# Design review: an antibody Fv against a coiled-coil protein from *Desulfofustis glycolicus*

The target is a coiled coil domain-containing protein from *Desulfofustis glycolicus*; the sequence shown may be one domain of it.

Target sequence: MSMKDAYQQKIEAQLDEWKAEIEKMKARAKDADADGQLEYYKQIDELRMKQEAAREKLSELKRAGEDAWEDLKSGMELAWDSLGDAMKSARSRFK

The site lies on helices and mixes charge with greasy patches. K26, K30, K42 and R48 are basic, E23, E39, D45 and E52 are acidic, and I22, L38, Y41, I44 and M49 offer nonpolar or aromatic surface. Every binding label here comes from computed interface scores, not from experiment, and the structures are modelled too.

The binder is an antibody Fv. H: marks its heavy chain and L: its light chain, each numbered sequentially from its first residue; residues without a prefix belong to the target.

Starting parent sequence, VH then VL: VH: EVQLVESGGGLVQPGGSLRLSCAASGFSVEEFGIHWVRQAPGKGLEWVASIFLFYDVTYYADSVKGRFTISADTSKNTAYLQMNSLRAEDTAVYYCARGTGSLGLDYWGQGTLVTVSS VL: DIQMTQSPSSLSASVGDRVTITCRASQSIGNELAWYQQKPGKAPKLLIYSASTLQSGVPSRFSGSRSGTDFTLTISSLQPEDFATYYCQQNRSFPLTFGQGTKVEIK

Folding the sequences together gives this model.
Amino acid sequence: MSMKDAYQQKIEAQLDEWKAEIEKMKARAKDADADGQLEYYKQIDELRMKQEAAREKLSELKRAGEDAWEDLKSGMELAWDSLGDAMKSARSRFK
Amino acid sequence: EVQLVESGGGLVQPGGSLRLSCAASGFSVEEFGIHWVRQAPGKGLEWVASIFLFYDVTYYADSVKGRFTISADTSKNTAYLQMNSLRAEDTAVYYCARGTGSLGLDYWGQGTLVTVSS
Amino acid sequence: DIQMTQSPSSLSASVGDRVTITCRASQSIGNELAWYQQKPGKAPKLLIYSASTLQSGVPSRFSGSRSGTDFTLTISSLQPEDFATYYCQQNRSFPLTFGQGTKVEIK
């Protein structure tokens, strides 16, 4: 297993875990009143946009050759860190 | 490229019905809210209804509750506004627009005119 | 329901002028306010969301600000293509509501 393959597997696993957390947040939002639902939807939508951005970066990484991979890694880590920070903030709001 | 195209407007008598369509491309109607906003001739903008398929919820303005139904068909990537028991005050250009809760309505269709007249 | 009171209803200005349009919410909406431009015969166009964030592709002469429940759209140097009607819209709570609009006429 190459360093690239191990990195990709790590990122995919974390993205899948965060996707499951987002689905739990969606289920909790259904119990709120109309104004609370809209506030939750705004926060969930931000997370979904960041997750899509991270998945797009991962797709670029998967297509890159072994030599080009390290140049793309910093962009992937920025997207990954941004999503991770947003998940932590949102998790505290959703309890 | 994100686009929305409305269709189905026309002339209808009071008490009649019309169904408007909002065909979306460049994004999935499952990922973004779809909103109907209308504008009576020479007047401002009025929100009518919203559907968020991702959250499985719909919302309606009080002026249209019980008469209008918003829906979507994911296989056609199209939203609909079923308008029943139409009144003269429903006369307007009807726009569909895409949005998330925080970004406002970032893409709009061209509008379709609904005229309710005897 | 949250009422959005927009002023002025209309204004006339010269190319190059600084133009300010205000919108007041009837209750707190935080930064959950958008501004739209609409030209005759066209759909509205999003200019600003979250009170002050410029939408992609919108010229930097447009800006938005907030003071409490008062929101301001500013055009720093009016251009001929800025002839339009401008609307504010809150997205804090349902029903979503718009201001009544401000028509900007170029002298």

In the starting model, the second heavy-chain loop (CDR-H2) lies over K26, Y41 and D45, CDR-H3 reaches D45 and M49, and the light chain covers L38, E39 and K42. Each candidate below is compared with the parent sequence of the moment.

## 1. Candidate H:Y55T

The mutation falls in CDR-H2. In the parent sequence, the ring of H:Y55 rests against K26, Y41, I44 and D45, and its side chain hydrogen-bonds to D45 and to the backbone of Y41.

By the model, this candidate is less likely to bind, so the parent sequence stays. No reliable placement emerges for H:T55. Threonine keeps a hydroxyl but has no aromatic ring, and the lost packing surface is the probable cause.

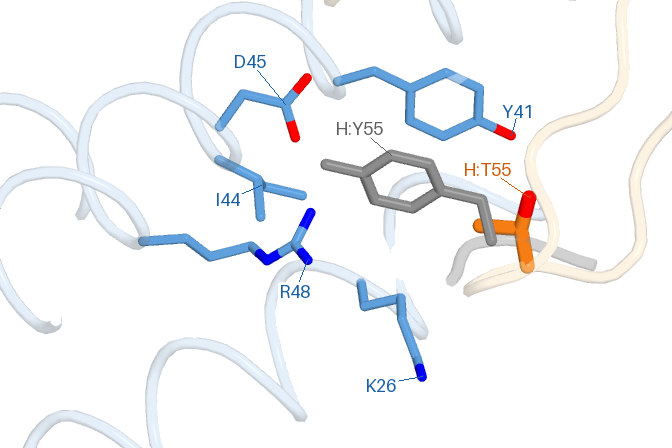
H:Y55T laid onto the parent pose, with the old side chain gray, the new one orange and target residues K26, Y41, I44, D45 and R48 blue. Each close-up shows one of several predicted models, with close polar atoms joined by dashes; the discussion ignores those that don't recur across predictions.

## 2. Candidate H:F54W/H:S102A/L:R92K

H:F54, in CDR-H2, packs against K26 and R48, and its backbone hydrogen-bonds to K26. H:S102, in CDR-H3, only grazes K42. L:R92, in CDR-L3, forms a salt bridge with E39.

The candidate is inferior by the score, and the parent sequence is kept. The model gives no dependable contacts for the three new residues, so nothing here explains the result or divides the blame. L:R92K does keep the positive charge, so loss of charge at that position cannot be the reason.

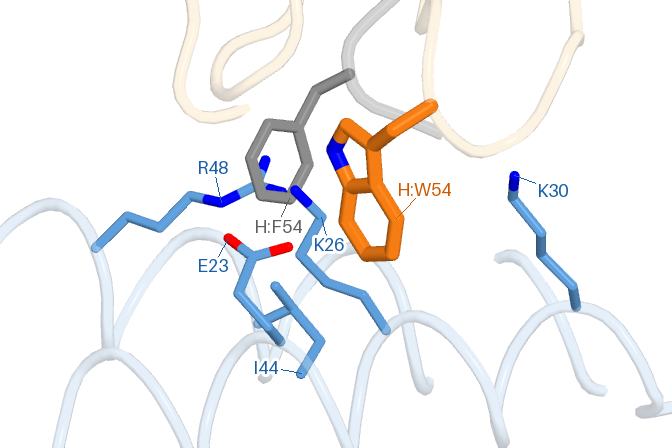
H:F54W near target residues E23, K26, K30, I44 and R48.

## 3. Candidate H:Y59I/L:N91I/L:R92K

H:Y59, at the edge of CDR-H2, hydrogen-bonds to Q37. In CDR-L3, the backbone of L:N91 hydrogen-bonds to K42, while L:R92 pairs with E39.

This is a poorer predicted binder, and the parent sequence stands. The interface is not modelled with confidence. Two polar side chains become isoleucine, which cannot hydrogen-bond through its side chain; that may hurt beside Q37 and K42, though the mutations are not separated.

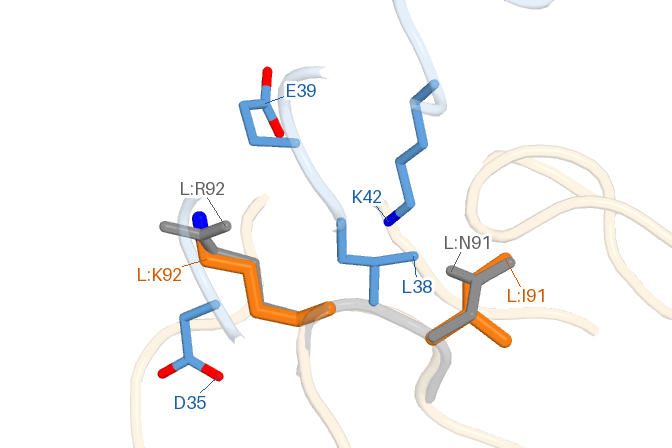
L:R92K and L:N91I laid onto the parent pose, near target residues D35, L38, E39 and K42.

## 4. Candidate H:G101H

H:G101 sits in CDR-H3. Having no side chain, it contributes only a backbone hydrogen bond to D45.

The modelled interaction gets much stronger, and this candidate becomes the new parent sequence. H:H101 keeps the backbone bond, adds a side-chain hydrogen bond to D45, and packs against L38, Y41 and K42. Around it, H:Y55 gains hydrogen bonds to K30 and the D45 backbone, while the backbone bond to K42 passes from L:N91 to L:R92. The contacts of H:Y59 with Q37 and of L:S93 with D35 disappear. As the only mutation, H:G101H earns the credit, probably because an aromatic, polar side chain fills a place where glycine offers nothing.

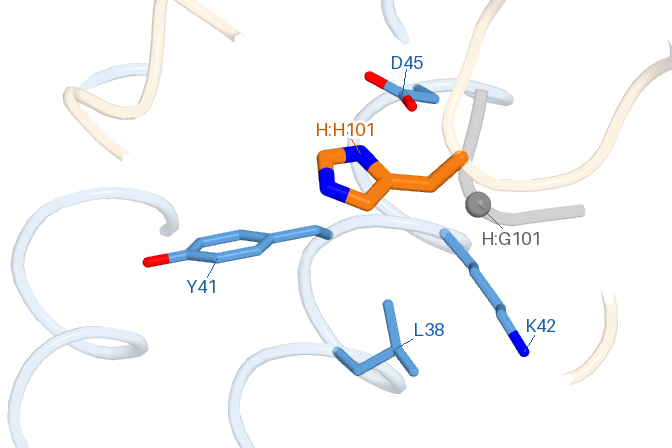
H:G101H near target residues L38, Y41, K42 and D45.

## 5. Candidate H:E30D/H:Y55D/L:R92I

H:E30, in CDR-H1, makes little contact with R48. H:Y55 now packs against K26, Y41, I44 and D45, hydrogen-bonds through its side chain to D45 and to the backbones of Y41 and D45, and bonds to K30 through its own backbone. L:R92 pairs with E39, and its backbone holds K42.

The modelled interaction becomes far weaker; the parent sequence carries on. No trustworthy arrangement of the new residues is available. Aspartate at H:55 removes the ring and puts a negative charge near D45, a likely problem, but the loss of charge in L:R92I could also contribute.

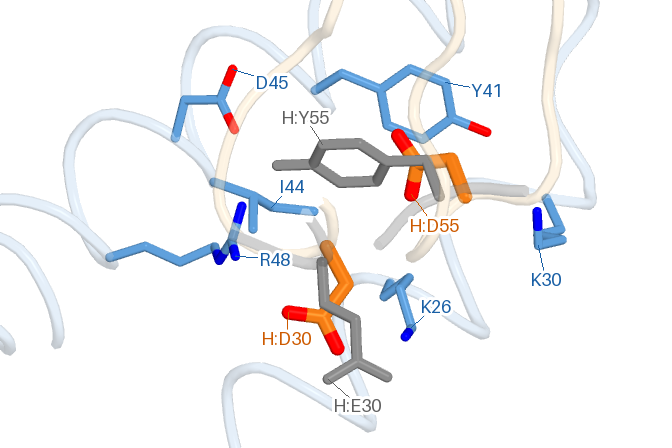
H:Y55D and H:E30D laid onto the parent pose, near target residues K26, K30, Y41, I44, D45 and R48.

## 6. Candidate H:F54W/H:T100K/H:H101D

H:F54 now packs against I22, E23, K26 and R48, with its backbone bonded to K26. In CDR-H3, H:T100 rests on D45, and H:H101 bonds to D45 while covering L38, Y41 and K42.

By the score, this is vastly inferior, and the parent sequence is retained. The model does not settle on a believable interface. H:H101D sets an acid near D45, where like charges should repel, and gives up the aromatic ring. That is a plausible reason, not an isolated one.

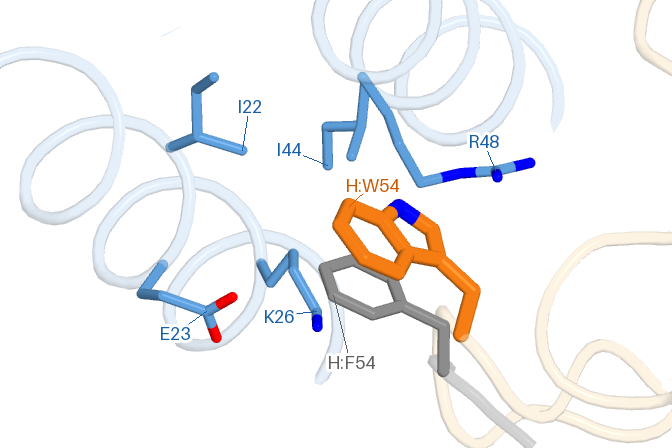
H:F54W near target residues I22, E23, K26, I44 and R48.

## 7. Candidate H:E30G/H:D56F/H:H101D

H:E30 lies near R48 with little contact, and H:D56, in CDR-H2, is similarly marginal beside K30. H:H101 has the central role just described, against L38, Y41, K42 and D45.

The candidate is far less likely to bind, by the model, leaving the parent sequence in place. Its new contacts cannot be read with confidence. The acid at H:101 again faces D45, which fits the drop, but replacing charged H:D56 with phenylalanine near K30 may matter too.

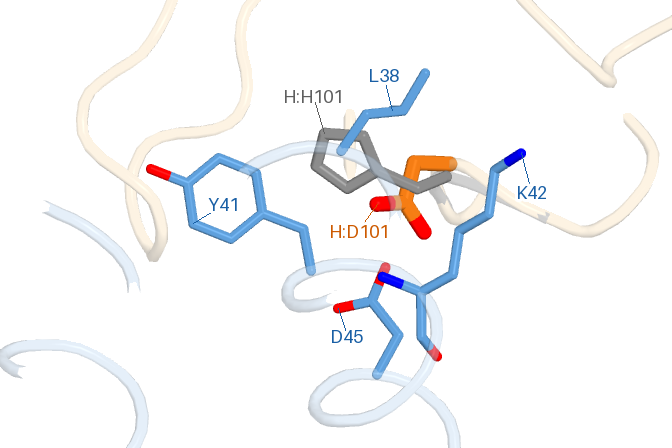
H:H101D laid onto the parent pose, near target residues L38, Y41, K42 and D45.

## 8. Candidate H:F32Y/H:H101L/L:N91T

H:F32, in CDR-H1, has no lasting contact with the target. H:H101 packs against L38, Y41 and K42 and bonds to D45 through both backbone and side chain. L:N91 sits lightly by K42.

The predicted strength is essentially unchanged, so the parent sequence is not replaced. H:L101 retains the packing and the backbone bond but loses the side-chain bond to D45. H:Y32 hydrogen-bonds to E52, and unmutated H:E31 forms a salt bridge with R48; L:T91 remains marginal. H:Y55 loses its backbone bond to K30, and H:V57 and H:T100 lose their packing on Y41 and D45. New polar contacts may be offsetting these losses.

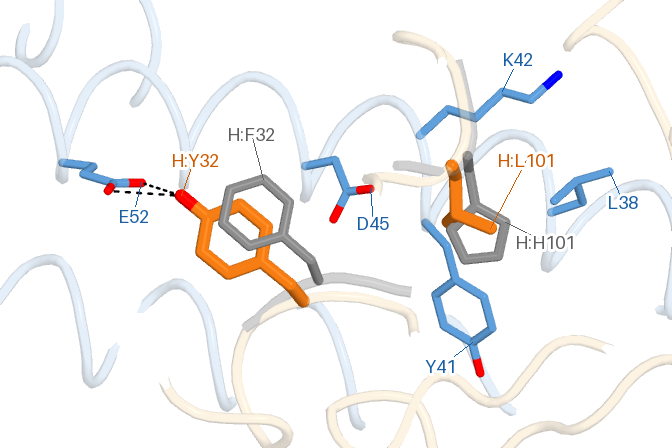
H:H101L and H:F32Y near target residues L38, Y41, K42, D45 and E52.

## 9. Candidate H:E30D/H:Y55S/H:V57I

H:E30 has only slight contact with R48. H:Y55 is the aromatic anchor over K26, Y41, I44 and D45, with its network of hydrogen bonds, and H:V57 packs on Y41.

A far poorer predicted binder results, and the parent sequence remains. There is no firm model of the altered interface. Serine retains a hydroxyl at H:55 but almost none of tyrosine's surface, the likeliest weakness among three mutations made together.

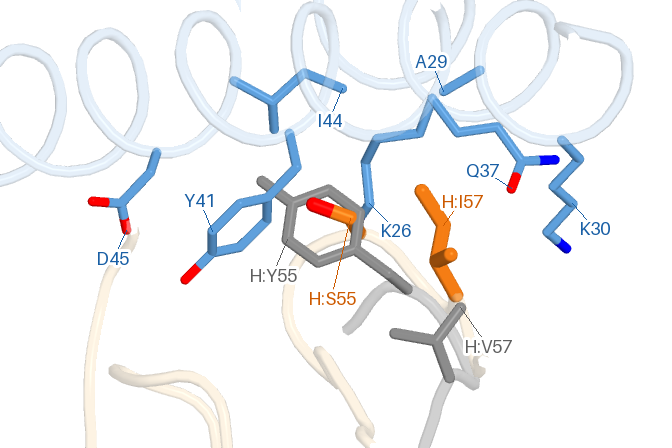
H:Y55S and H:V57I near target residues K26, A29, K30, Q37, Y41, I44 and D45.

## 10. Candidate H:F54Y/H:Y59P/H:L103F

H:F54 packs against I22, E23, K26 and R48. H:Y59 makes only light contact with L38 and Y41, and H:L103, in CDR-H3, has no stable contact in this parent sequence.

The score puts this candidate far behind, and the parent sequence holds. Without a dependable pose, the contacts do not explain the fall. Proline restricts the backbone, so H:Y59P may disturb CDR-H2, but no single mutation can be blamed.

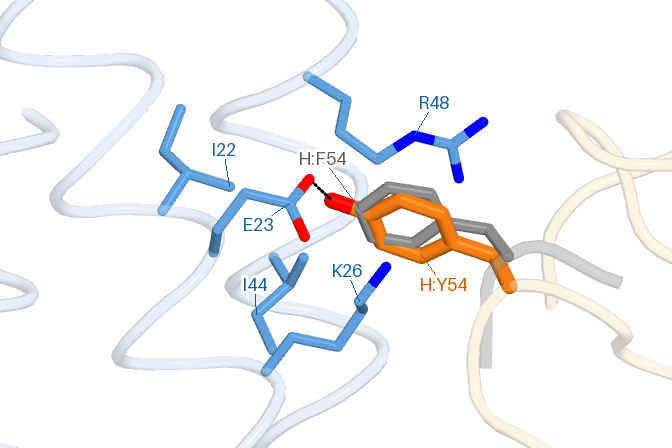
H:F54Y near target residues I22, E23, K26, I44 and R48.

## 11. Candidate H:Y55I

This single mutation again concerns H:Y55, which packs against K26, Y41, I44 and D45 and hydrogen-bonds to D45 and to the backbones of Y41 and D45.

The modelled interaction is very much weaker, and the parent sequence is unchanged. No pose for H:I55 can be relied on. Isoleucine is greasy but has neither ring nor hydroxyl, so nonpolar character alone appears insufficient here.

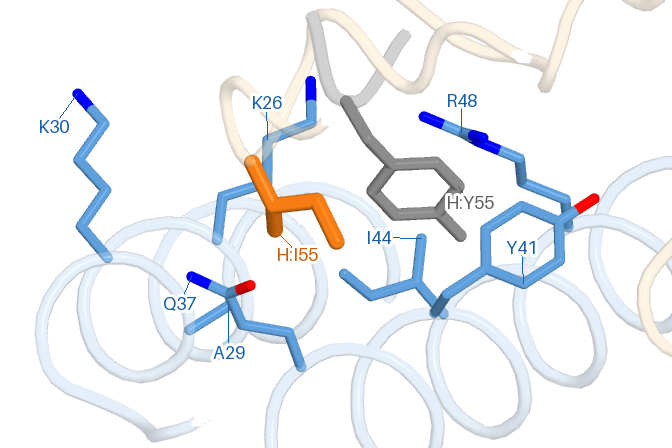
H:Y55I near target residues K26, A29, K30, Q37, Y41, I44 and R48.

## 12. Candidate H:Y55D/H:T100H/L:N91E

H:Y55 supplies the packing and hydrogen bonds described above. H:T100 packs on D45, and L:N91 lies lightly against K42.

By the model, binding is far less likely, and the parent sequence continues. The new side chains have no clear modelled contacts. An acid at L:91 could in principle suit K42, yet any such benefit does not rescue the candidate. Losing the tyrosine ring while adding negative charge near D45 is the simplest explanation.

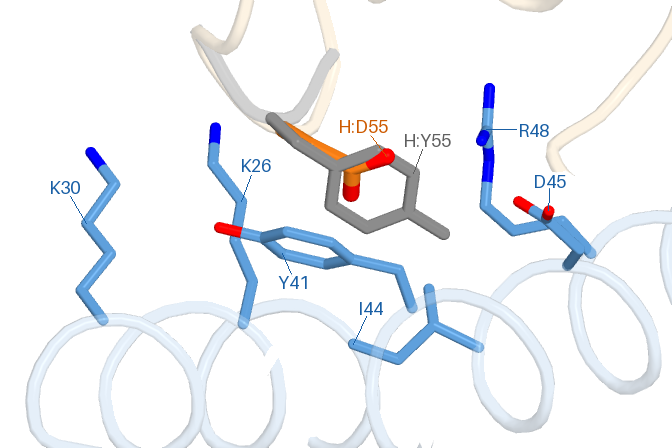
H:Y55D near target residues K26, K30, Y41, I44, D45 and R48.

## 13. Candidate H:F54L/H:Y55S/L:F94Q

H:F54 packs against I22, E23, K26 and R48; beside it, H:Y55 covers K26, Y41, I44 and D45. L:F94, in CDR-L3, packs on L38.

This candidate is far inferior by the score, so the parent sequence survives. The model offers no credible interface. All three mutations remove an aromatic ring, and the shared loss of packing surface probably matters more than any one of them can be shown to.

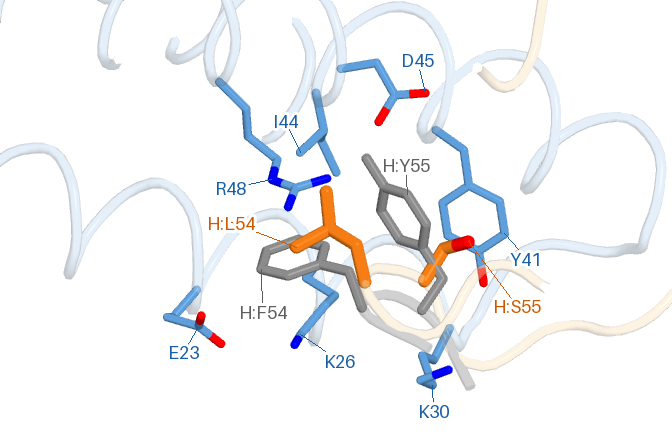
H:Y55S and H:F54L laid onto the parent pose, near target residues E23, K26, K30, Y41, I44, D45 and R48.

## 14. Candidate H:F54V/H:Y59P/L:E32M

H:F54 packs against I22, E23, K26 and R48, and its backbone bonds to K26. H:Y59 has light contact with L38 and Y41. L:E32, in CDR-L1, forms a salt bridge with K42.

The modelled interaction gets weaker, and the parent sequence stays. Here the binder shifts on the target. H:V54 reaches only K26 and R48 and loses the backbone bond; H:P59 has no lasting contact; L:M32 trades K42 for L38 and E39. H:F52 gains packing on L38 and Y41, and H:D56 on K30, but H:Y55 loses its packing on D45 and its bonds to K30 and the D45 backbone. Smaller surface at H:54 and a lost salt bridge at L:32 plausibly combine.

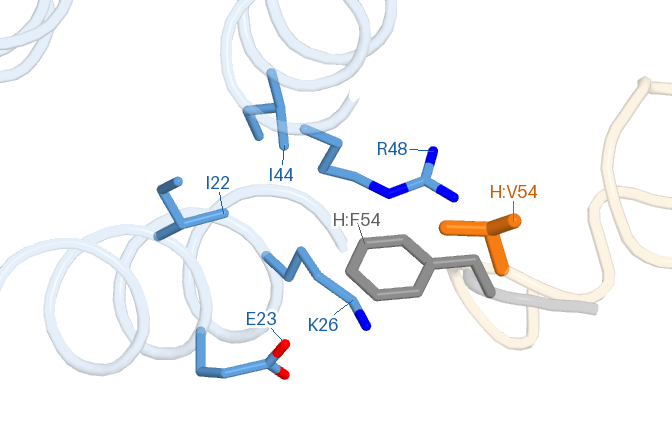
H:F54V near target residues I22, E23, K26, I44 and R48.

## 15. Candidate H:F32Y

H:F32 has no lasting target contact in the parent sequence, so this mutation tests the added hydroxyl alone.

The predicted binding stays level, and the parent sequence is kept. H:Y32 packs on M49, without the hydrogen bond to E52 modelled in candidate 8. One modest contact at the edge seems to add little.

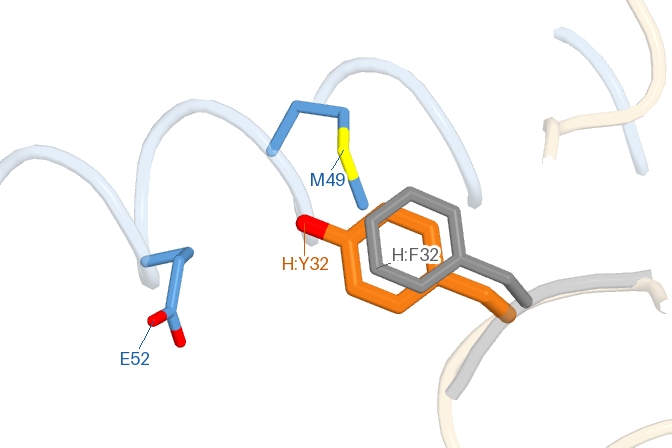
H:F32Y near target residues M49 and E52.

## 16. Candidate H:E31D/H:F32Y/H:F54Y

The backbone of H:E31, in CDR-H1, hydrogen-bonds to R48. H:F32 makes no stable contact, and H:F54 packs against I22, E23, K26 and R48 with a backbone bond to K26.

This is a better predicted binder and becomes the parent sequence. H:D31 keeps its backbone bond and adds a salt bridge with R48. H:Y32 hydrogen-bonds to E52. H:Y54 keeps the K26 backbone bond and the packing on E23, K26 and R48, loses I22, and hydrogen-bonds to E23. Added polar contacts on a charged surface fit the gain. H:F32Y alone left the prediction level, but the shares of the other two mutations remain unknown.

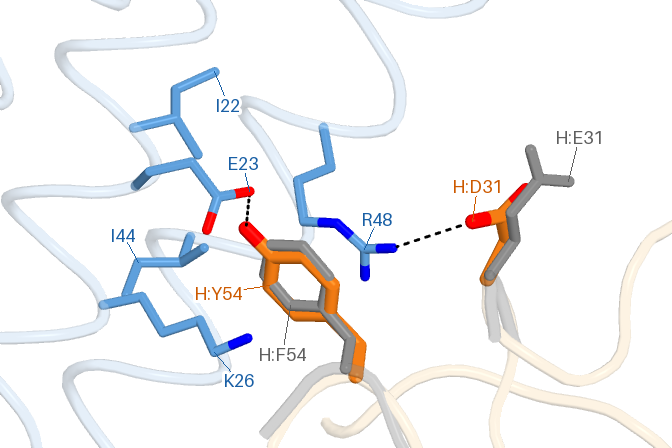
H:F54Y and H:E31D near target residues I22, E23, K26, I44 and R48.

## The overall best

The last candidate is the overall best, and its predicted binding is far stronger than that of the starting sequence. It carries H:E31D, H:F32Y, H:F54Y and H:G101H.

Final sequence, VH then VL: VH: EVQLVESGGGLVQPGGSLRLSCAASGFSVEDYGIHWVRQAPGKGLEWVASIFLYYDVTYYADSVKGRFTISADTSKNTAYLQMNSLRAEDTAVYYCARGTHSLGLDYWGQGTLVTVSS VL: DIQMTQSPSSLSASVGDRVTITCRASQSIGNELAWYQQKPGKAPKLLIYSASTLQSGVPSRFSGSRSGTDFTLTISSLQPEDFATYYCQQNRSFPLTFGQGTKVEIK

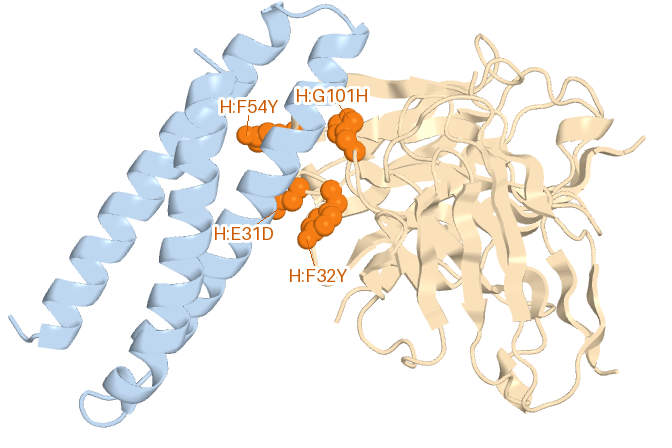
The whole final complex, target pale blue and binder pale orange, with the side chains that differ from the start as orange spheres.

## What this target wants from a binder

The predictions favor a tyrosine at H:55 above all. It combines an aromatic face for K26, Y41 and I44 with hydrogen bonds around D45. Threonine and isoleucine each fail there as single mutations, and serine and aspartate appear only in losing combinations.

At H:101, they favor a side chain that covers L38, Y41 and K42; histidine, which also bonds to D45, has the clearest support. Leucine keeps the packing in a combination that scores level, whereas aspartate appears in two much weaker ones and is best avoided beside D45.

At H:54, an aromatic residue that can also form a hydrogen bond looks promising near E23, K26 and R48. The evidence is mixed: tyrosine occurs in one losing and one winning combination, while tryptophan, leucine and valine occur only in losing ones. An acid at H:31 suits R48, though the advantage of aspartate over glutamate is not isolated. Tyrosine at H:32 is tolerated, not a proven improvement.

On the light chain, the predictions favor keeping L:E32 for K42, L:R92 for E39 and L:F94 for L38. Their replacements all appear in weaker candidates, but never alone, so this is caution more than proof. The same holds for avoiding proline at H:59. Overall, the site appears to reward aromatic surface that also carries polar groups, with charges placed opposite their partners.